Tuning a minibinder against nitrate reductase

The surface this minibinder covers is a leucine-rich patch on nitrate reductase from Alphaproteobacteria. Helices and strands of the target both contribute nonpolar side chains to it, alongside a few arginines and some loops containing glycine and alanine. The binder, 68 residues long, meets the patch mainly with two helices.

Here is the target sequence, which may be a single domain of the enzyme: MEMLRLARGLNLPDWVIGAGFLRSLVWDRLCGFAARTPLNDIDIVYFDPSDTGRERENAAEAQLAAWCPDQIWSVRNMARMHIKNRETPYSSTEHAISHWLETPTAVGVGLNADDSLRLLAPHGAGDLLAGRVRPTPNGQRKIREYRARVTAKDWPARWTRVIVEGLT

And here is the starting binder: MFKSKKEFVDFFLKLFRGGSSGRSLYDLTPDERMELAIYFLLMKEIAPEIAEDFMDTFDSLLEEARKQ

The two are predicted to dock like this:
Amino acid sequence: MEMLRLARGLNLPDWVIGAGFLRSLVWDRLCGFAARTPLNDIDIVYFDPSDTGRERENAAEAQLAAWCPDQIWSVRNMARMHIKNRETPYSSTEHAISHWLETPTAVGVGLNADDSLRLLAPHGAGDLLAGRVRPTPNGQRKIREYRARVTAKDWPARWTRVIVEGLT
Amino acid sequence: MFKSKKEFVDFFLKLFRGGSSGRSLYDLTPDERMELAIYFLLMKEIAPEIAEDFMDTFDSLLEEARKQ
Repeated sequence: MEMLRLARGLNLPDWVIGAGFLRSLVWDRLCGFAARTPLNDIDIVYFDPSDTGRERENAAEAQLAAWCPDQIWSVRNMARMHIKNRETPYSSTEHAISHWLETPTAVGVGLNADDSLRLLAPHGAGDLLAGRVRPTPNGQRKIREYRARVTAKDWPARWTRVIVEGLT
Repeated sequence: MFKSKKEFVDFFLKLFRGGSSGRSLYDLTPDERMELAIYFLLMKEIAPEIAEDFMDTFDSLLEEARKQ
């Protein structure tokens, strides 16, 4: 939970921590792990079409590294990411997340100033909670990228209750 | 996904107990409350009416515990 407080301190518009943070949070408990699985990266995404330079992203990563040097952080403005992803422009962080390739990856959580939580789950949370990995609609359009990612990640090797679909 | 309040509560407690063996719901740190709130929001996404009923029951149980 410290990661949510640190991410909030950046004051980024429309921000959430996405992908592996929620995925590991749920799957560790589904598998009965008391200790948290270490994350490679903490992925912070936000949406600011008024400032699409990389300087704010780099400054945010540097600030997080200063606050928490034991963690690798990724900060990305989704307002600039459609070009790299070869997609049409996004209109929000939720719209951008809806294009992520795997159902349990396409989720995000934020922490508001009043300590309330903000959840983004454009394709629902059912697959995440069930330990089920399927392509999202965009993952189906990019099925080869989906298959390469889930094969490389090999989530069932760590989380034995996770079932990956869409490989054939 | 959840067909009954019992299934919802059993799943929620499974997630809670996976990380916090033997702890009472009445004696949570702020970080533990935030983790449980995340699980609740995820579960509410798929069963909103059951989630609202669970919150009413949970609030009632806490109120009764405070009177004792």

At the start, the binder's second helix supplies most of the interface. Its M34, I38, Y39, L41 and L42 lie against the target's leucines, while its D31 and E35 form salt bridges with target arginines. Each trial edits the best design so far, the incumbent, and is compared with it. All the structures and outcomes here are computed predictions, and none has been checked by experiment.

Trial 1 is G18E+I38G, and the call is that predicted binding is far down. The variant cannot be placed reliably on the target. In the starting design, binder G18 grazes target R29 and the loop from G32 to A34, while binder I38 nestles among target M1, L25, V109 and L117. Glycine at 38 removes that nonpolar side chain and tends to loosen a helix, and glutamate at 18 adds bulk and charge close to the target. Either could be responsible, and neither is kept.

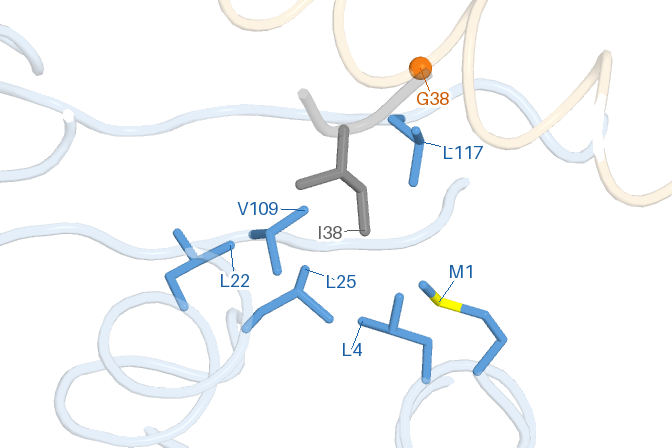
I38G, with the variant laid onto the earlier design's pose near target M1, L25, V109 and L117, showing the old residue in gray, the new one in orange and the target's residues in blue. Dashes in these pictures mark polar contacts in a single prediction; the text follows the consensus of the predictions, so the two can differ.

Trial 2 is G18A, which in this model appears to leave the binder better at binding the target. Where glycine only skimmed the surface, alanine rests against target R29. Its methyl group plausibly fills a small gap, and alanine also suits a helix better. Elsewhere, binder Y39 trades a hydrogen bond to the backbone of target L25 for one to R29, and binder L41 and M43 reach target L119 and L129, respectively. Binder E35 loses its salt bridge to target R36, and binder I38 its contact with V109. G18A is carried forward.

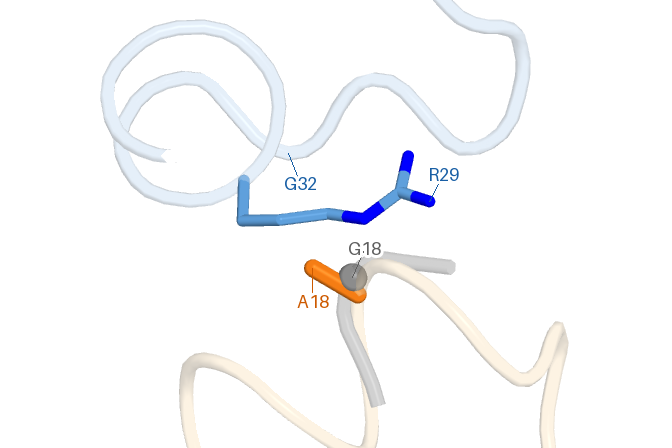
G18A beside target R29 and G32.

In trial 3, the M34F variant, the binder's predicted hold on the target is weaker. Binder M34, in the second helix, lies against target M1, L111 and L117. Phenylalanine gives up L111 and reaches target L4 and F21 instead. Meanwhile binder D31 and E35 come away from target M1, and D31 loses its salt bridge to target R5. The rigid ring may be displacing its neighbors without offering enough in return. The incumbent stays.

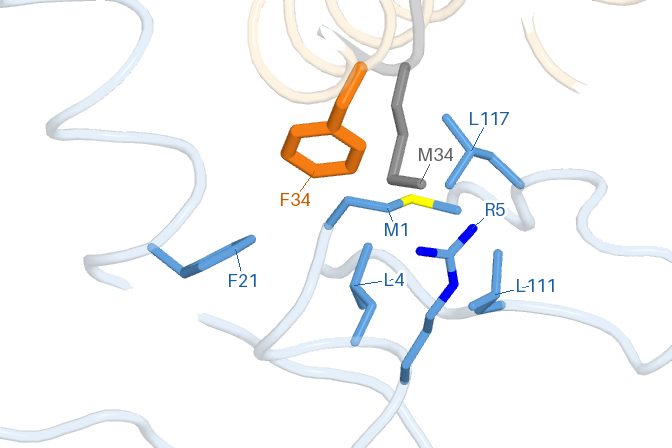
M34F among target M1, L4, R5, F21, L111 and L117.

Here is the call for trial 4, I46E: predicted binding is up. In the incumbent, this second-helix isoleucine touches target A125, G126 and L129. Glutamate lets go of L129 but stays against A125 and G126 and forms hydrogen bonds to their backbone. These residues begin a target helix, where free backbone NH groups make good partners for a carboxylate, which probably explains the gain. Binder M1 also picks up target G126, and binder Y39 settles against target V26 and R29. I46E joins G18A in the incumbent.

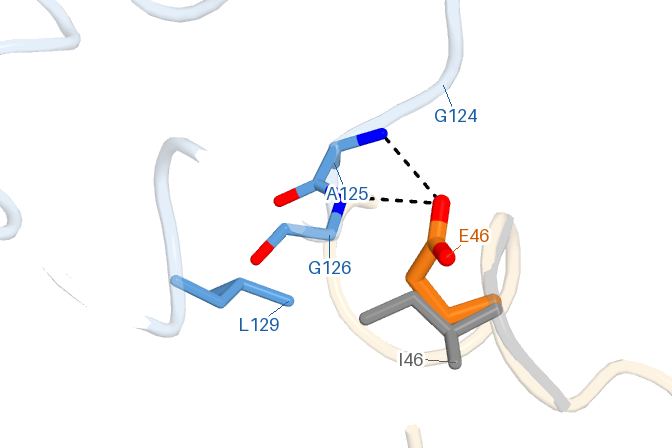
I46E next to target G124, A125, G126 and L129.

Trial 5, F2Y, appears in this model to leave the binder worse at binding the target. F2 sits in the binder's opening loop and leans on target L129, which tyrosine only brushes. Binder M1 also slips off target G126, and binder Y39 off target V26. The added hydroxyl may be awkward to accommodate in this nonpolar spot, so that the ring shifts away. F2 is retained.

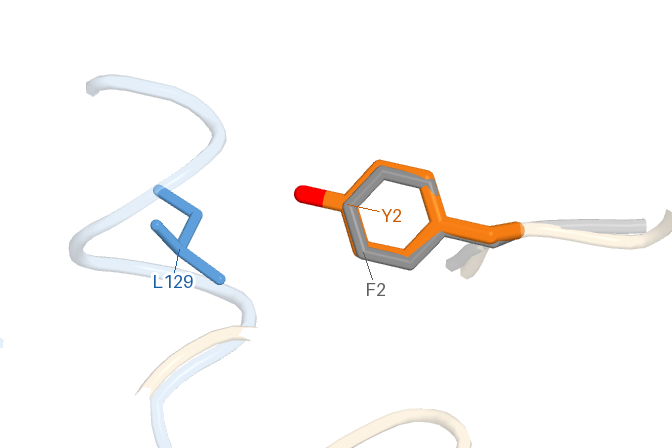
F2Y beside target L129.

In trial 6, the M34Y variant, the binder's modelled hold on the target is about unchanged. Tyrosine keeps methionine's contacts with target M1 and L117, loses L111, and makes a hydrogen bond to the backbone of target D115. Binder D31 and E35 suffer the same losses as they did with phenylalanine, so those losses alone do not decide the outcome. The new hydrogen bond may be what lets this ring break even. The incumbent keeps M34.

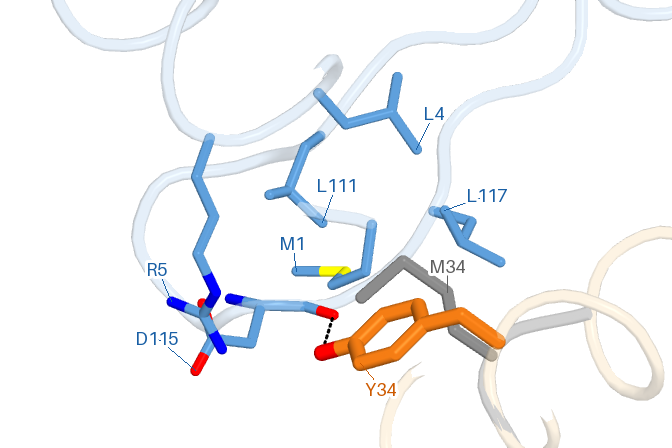
M34Y among target M1, R5, L111, D115 and L117.

For trial 7, E45I, the call is that predicted binding is flat. Binder E45, in the second helix, rests on target loop residues A121 and G124. Isoleucine makes only glancing contact with them and with A125, while binder L41 regains target L119. Removing the charge at no apparent cost suggests that it contributes little here. The edit is not adopted.

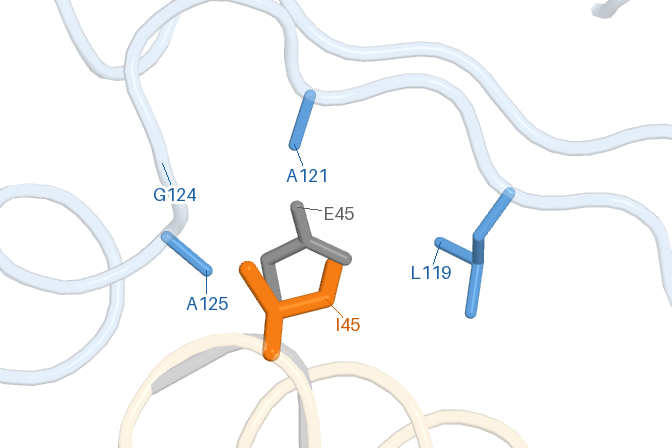
E45I near target L119, A121, G124 and A125.

Trial 8 is M43W, and in this model it appears to leave the binder far worse at binding the target. Binder M43 reaches from the second helix to target L129. With tryptophan there, no dependable bound arrangement emerges, so there are no new contacts to inspect. A likely reading is that the large, rigid ring system cannot fit where a flexible methionine does. M43 stays.

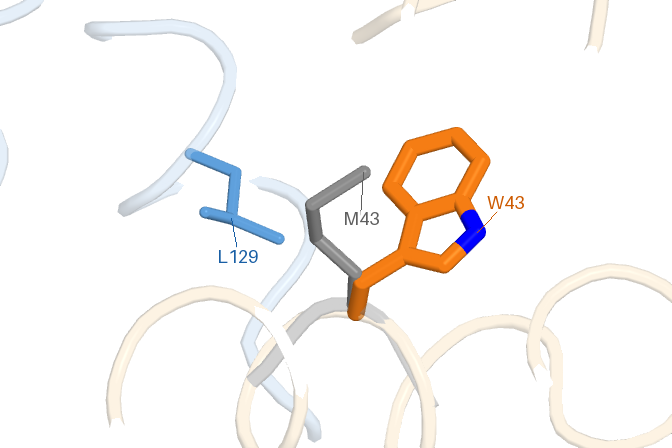
M43W with target L129.

In trial 9, the E45A variant, the binder's predicted hold is essentially unchanged. Alanine gives up glutamate's contacts with target A121 and G124 and just grazes target L119. Most of the side chain can evidently go without a penalty, which suggests that position 45 bears little of the load. The incumbent is unchanged.

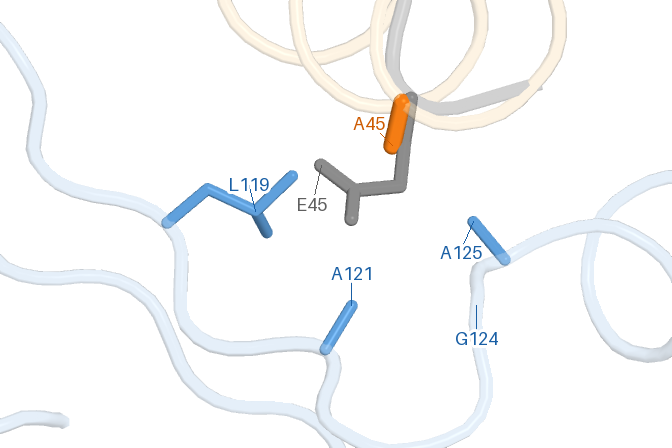
E45A near target L119, A121, G124 and A125.

Here is the call for trial 10, A18M: computed binding is down. Methionine touches target R29 and G32 just as alanine does, and binder E35 even recovers its salt bridge with target R36. The contacts therefore do not explain the loss, though a long side chain may be cramped in a space that suits a methyl group. A18 remains.

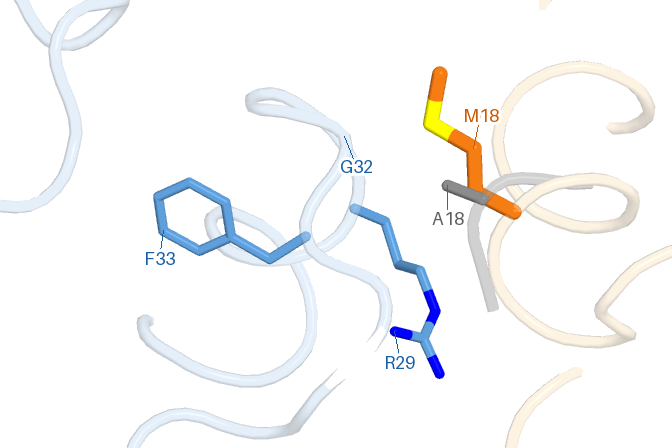
A18M beside target R29, G32 and F33.

Trial 11, E45F, appears in this model to make the binder worse at binding the target. Phenylalanine keeps glutamate's contacts with target A121 and G124 and adds L119, so again the contacts give no reason for the drop. Since isoleucine and alanine are tolerated, the ring's size or shape is a likelier cause than the missing charge. The edit is set aside.

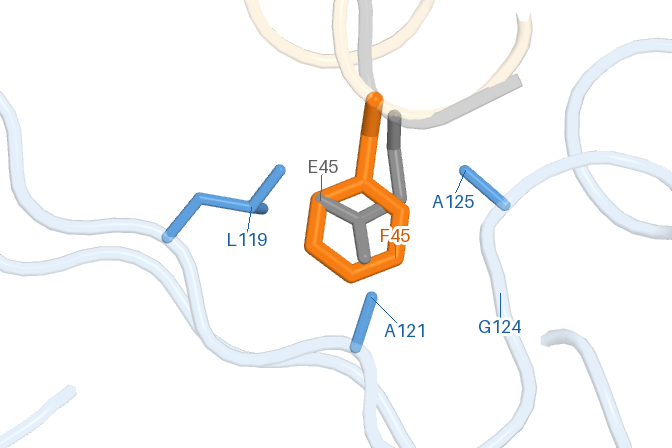
E45F near target L119, A121, G124 and A125.

In trial 12, the E45V variant, the binder's expected hold on the target is about the same. Valine stays against target G124 and loses A121. This fits the other results at binder position 45, where small and medium aliphatic side chains can replace glutamate but offer no advantage. The incumbent keeps E45.

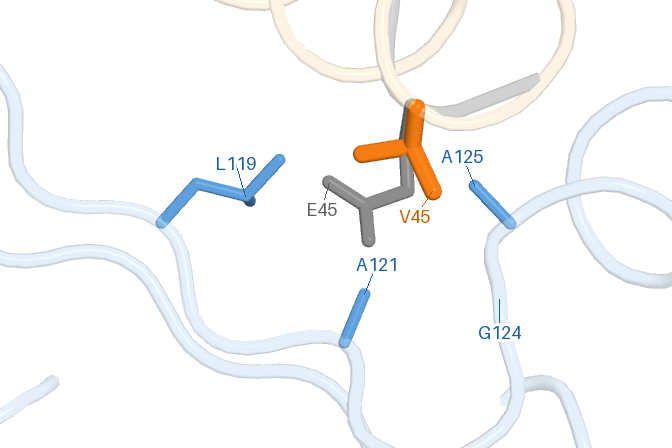
E45V near target L119, A121, G124 and A125.

The call for trial 13, M43F, is that predicted binding is sharply down. Methionine sits against target L129, whereas phenylalanine hardly reaches it. Binder L41 gains target L119, but binder M1 comes away from target G126, L129 and A130. Together with the tryptophan result, this suggests that an aromatic ring fits poorly at 43 and can disturb the way the binder's opening loop meets the target. M43 is kept.

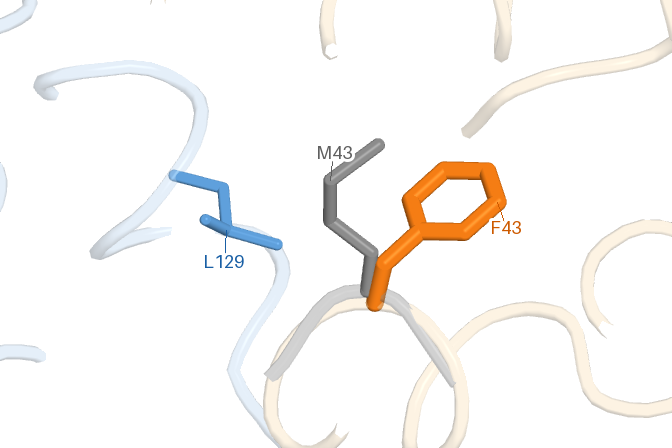
M43F with target L129.

Trial 14, A37I, appears in this model to leave the binder no better or worse at binding the target. Alanine, in the second helix, only brushes target L117, and isoleucine makes fuller contact with it. Binder E45 gains target L119, while binder Y39 loses target V26. Since binder M34, I38 and L41 already cover L117, there may be little left to gain there. The edit is not carried forward.

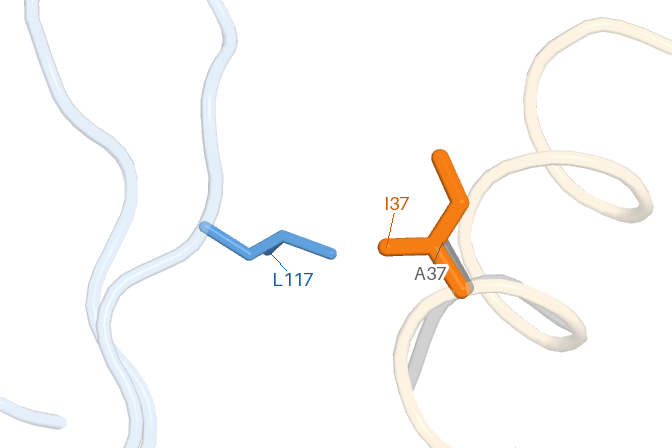
A37I beside target L117.

In trial 15, the M34A+Y39I variant, the binder's predicted hold is weaker. Alanine at binder position 34 still touches target M1 but no longer reaches L111 or L117. Isoleucine at 39 keeps target L25 and gives up V26 and R29. Other contacts shift too: binder L15 gains a backbone hydrogen bond to target R29, for instance, while binder F11 leaves target L30. Both edits reduce coverage of the patch, a plausible cause, but their shares of the loss cannot be separated. The incumbent stands.

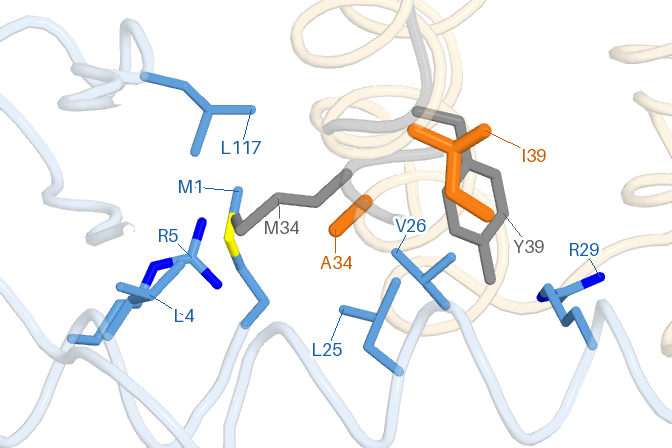
M34A+Y39I among target M1, L25, V26, R29 and L117.

Here is the call for trial 16, A18I: predicted binding is far down. Alanine fits against target R29 and G32, but the isoleucine variant has no reliable position on the target. Isoleucine branches right next to the backbone and cannot bend away as methionine can. A tight space would explain why alanine beats glycine, methionine falls behind alanine, and isoleucine falls much further. A18 stays.

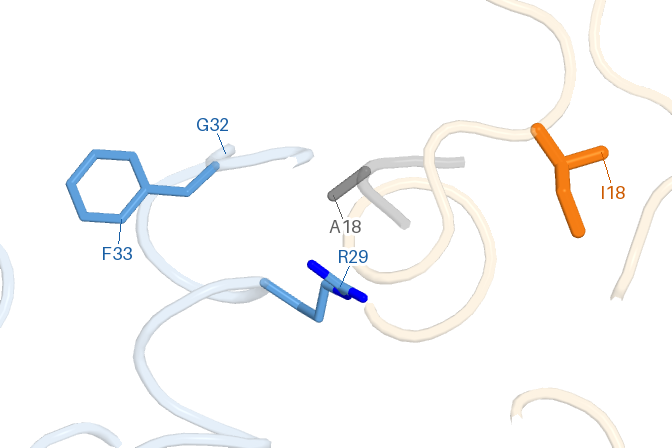
A18I, with the variant laid onto the earlier design's pose beside target R29, G32 and F33.

Trial 17 is S20F, which in this model appears to leave the binder better at binding the target. Serine, in the loop after the binder's first helix, has no lasting contact with the target. Phenylalanine lightly touches target R29, and binder E45 gains target A125. Such modest changes do not fully explain the improvement, although the ring might help the loop settle near the arginine. S20F joins G18A and I46E in the incumbent.

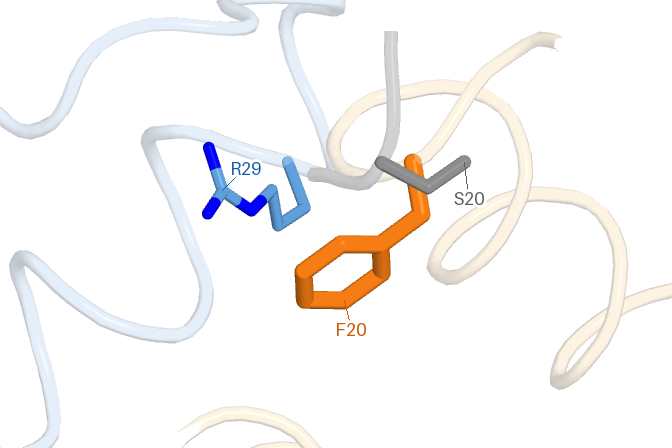
S20F near target R29.

In trial 18, the S21P+M55G variant, the binder's computed hold on the target is stronger. Both positions lie in binder loops, and neither original residue touches the target consistently. Proline now rests against target A34, while glycine at 55 still makes no regular contact. Binder M43 loses touch with target L129, suggesting that this contact is dispensable. Proline may stiffen its loop in a useful shape, but glycine could also help through the binder's own fold, so neither can be credited alone. Both are carried forward.

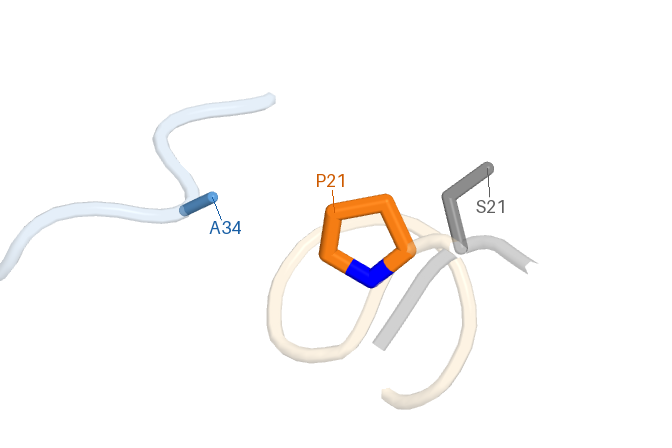
S21P beside target A34.

For trial 19, F11Y, the call is that predicted binding is flat. Binder F11, in the first helix, lies against target L30 and L129. Tyrosine keeps L129 and adds a hydrogen bond to its backbone, but loses L30. Binder M43 also returns to target L129. The gains and the loss may roughly cancel, and the incumbent keeps F11.

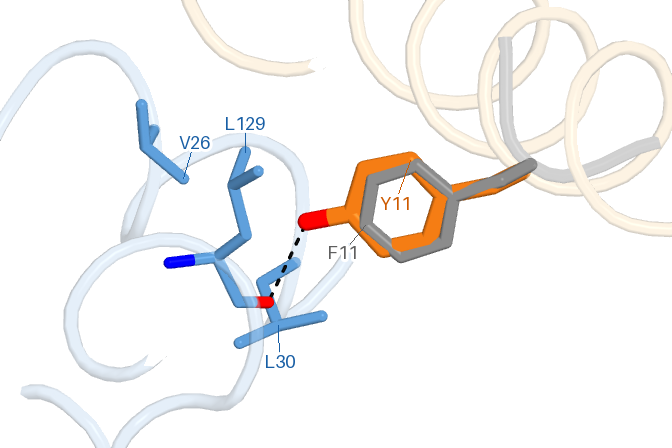
F11Y among target V26, L30 and L129.

The best design overall is the one from trial 18, carrying G18A+S20F+S21P+I46E+M55G. It is predicted to bind far better than the start, and its interface is modelled with confidence.

Its sequence is: MFKSKKEFVDFFLKLFRAGFPGRSLYDLTPDERMELAIYFLLMKEEAPEIAEDFGDTFDSLLEEARKQ

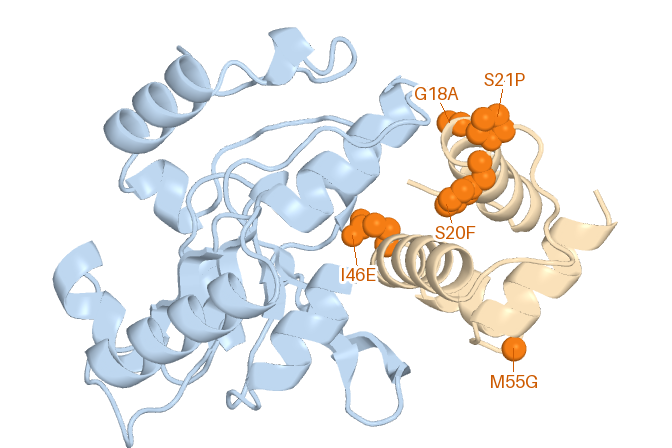
The whole final complex, with the target in pale blue, the binder in pale orange and the side chains that differ from the start as orange spheres.

Against this target, the predictions favor a helix with a nonpolar face laid across the leucine patch. Binder M34, I38 and L41 gather around target L117, Y39 covers target L25, V26 and R29, and L42 reaches target L119, L128 and L129. Binder M1, F2 and F11 close in around that same L129. Several of these positions are never edited alone, so their importance is inferred largely from the modelled structure. Around this core, the favored design places acidic side chains where they have specific partners: binder D31 with target R5, E35 with target R29, and E46 with the backbone of target A125 and G126.

The predictions also favor fit over bulk. On the binder, that means alanine at 18, flexible methionine at 43, methionine or tyrosine at 34, phenylalanine at 20, and proline at 21 together with glycine at 55. Positions 11, 37 and 45 allow some variation. The changes to avoid are larger side chains at 18, aromatic rings at 43, phenylalanine at 34 or 45, tyrosine at 2, and the combinations G18E+I38G and M34A+Y39I, both of which trim the nonpolar face of the second helix.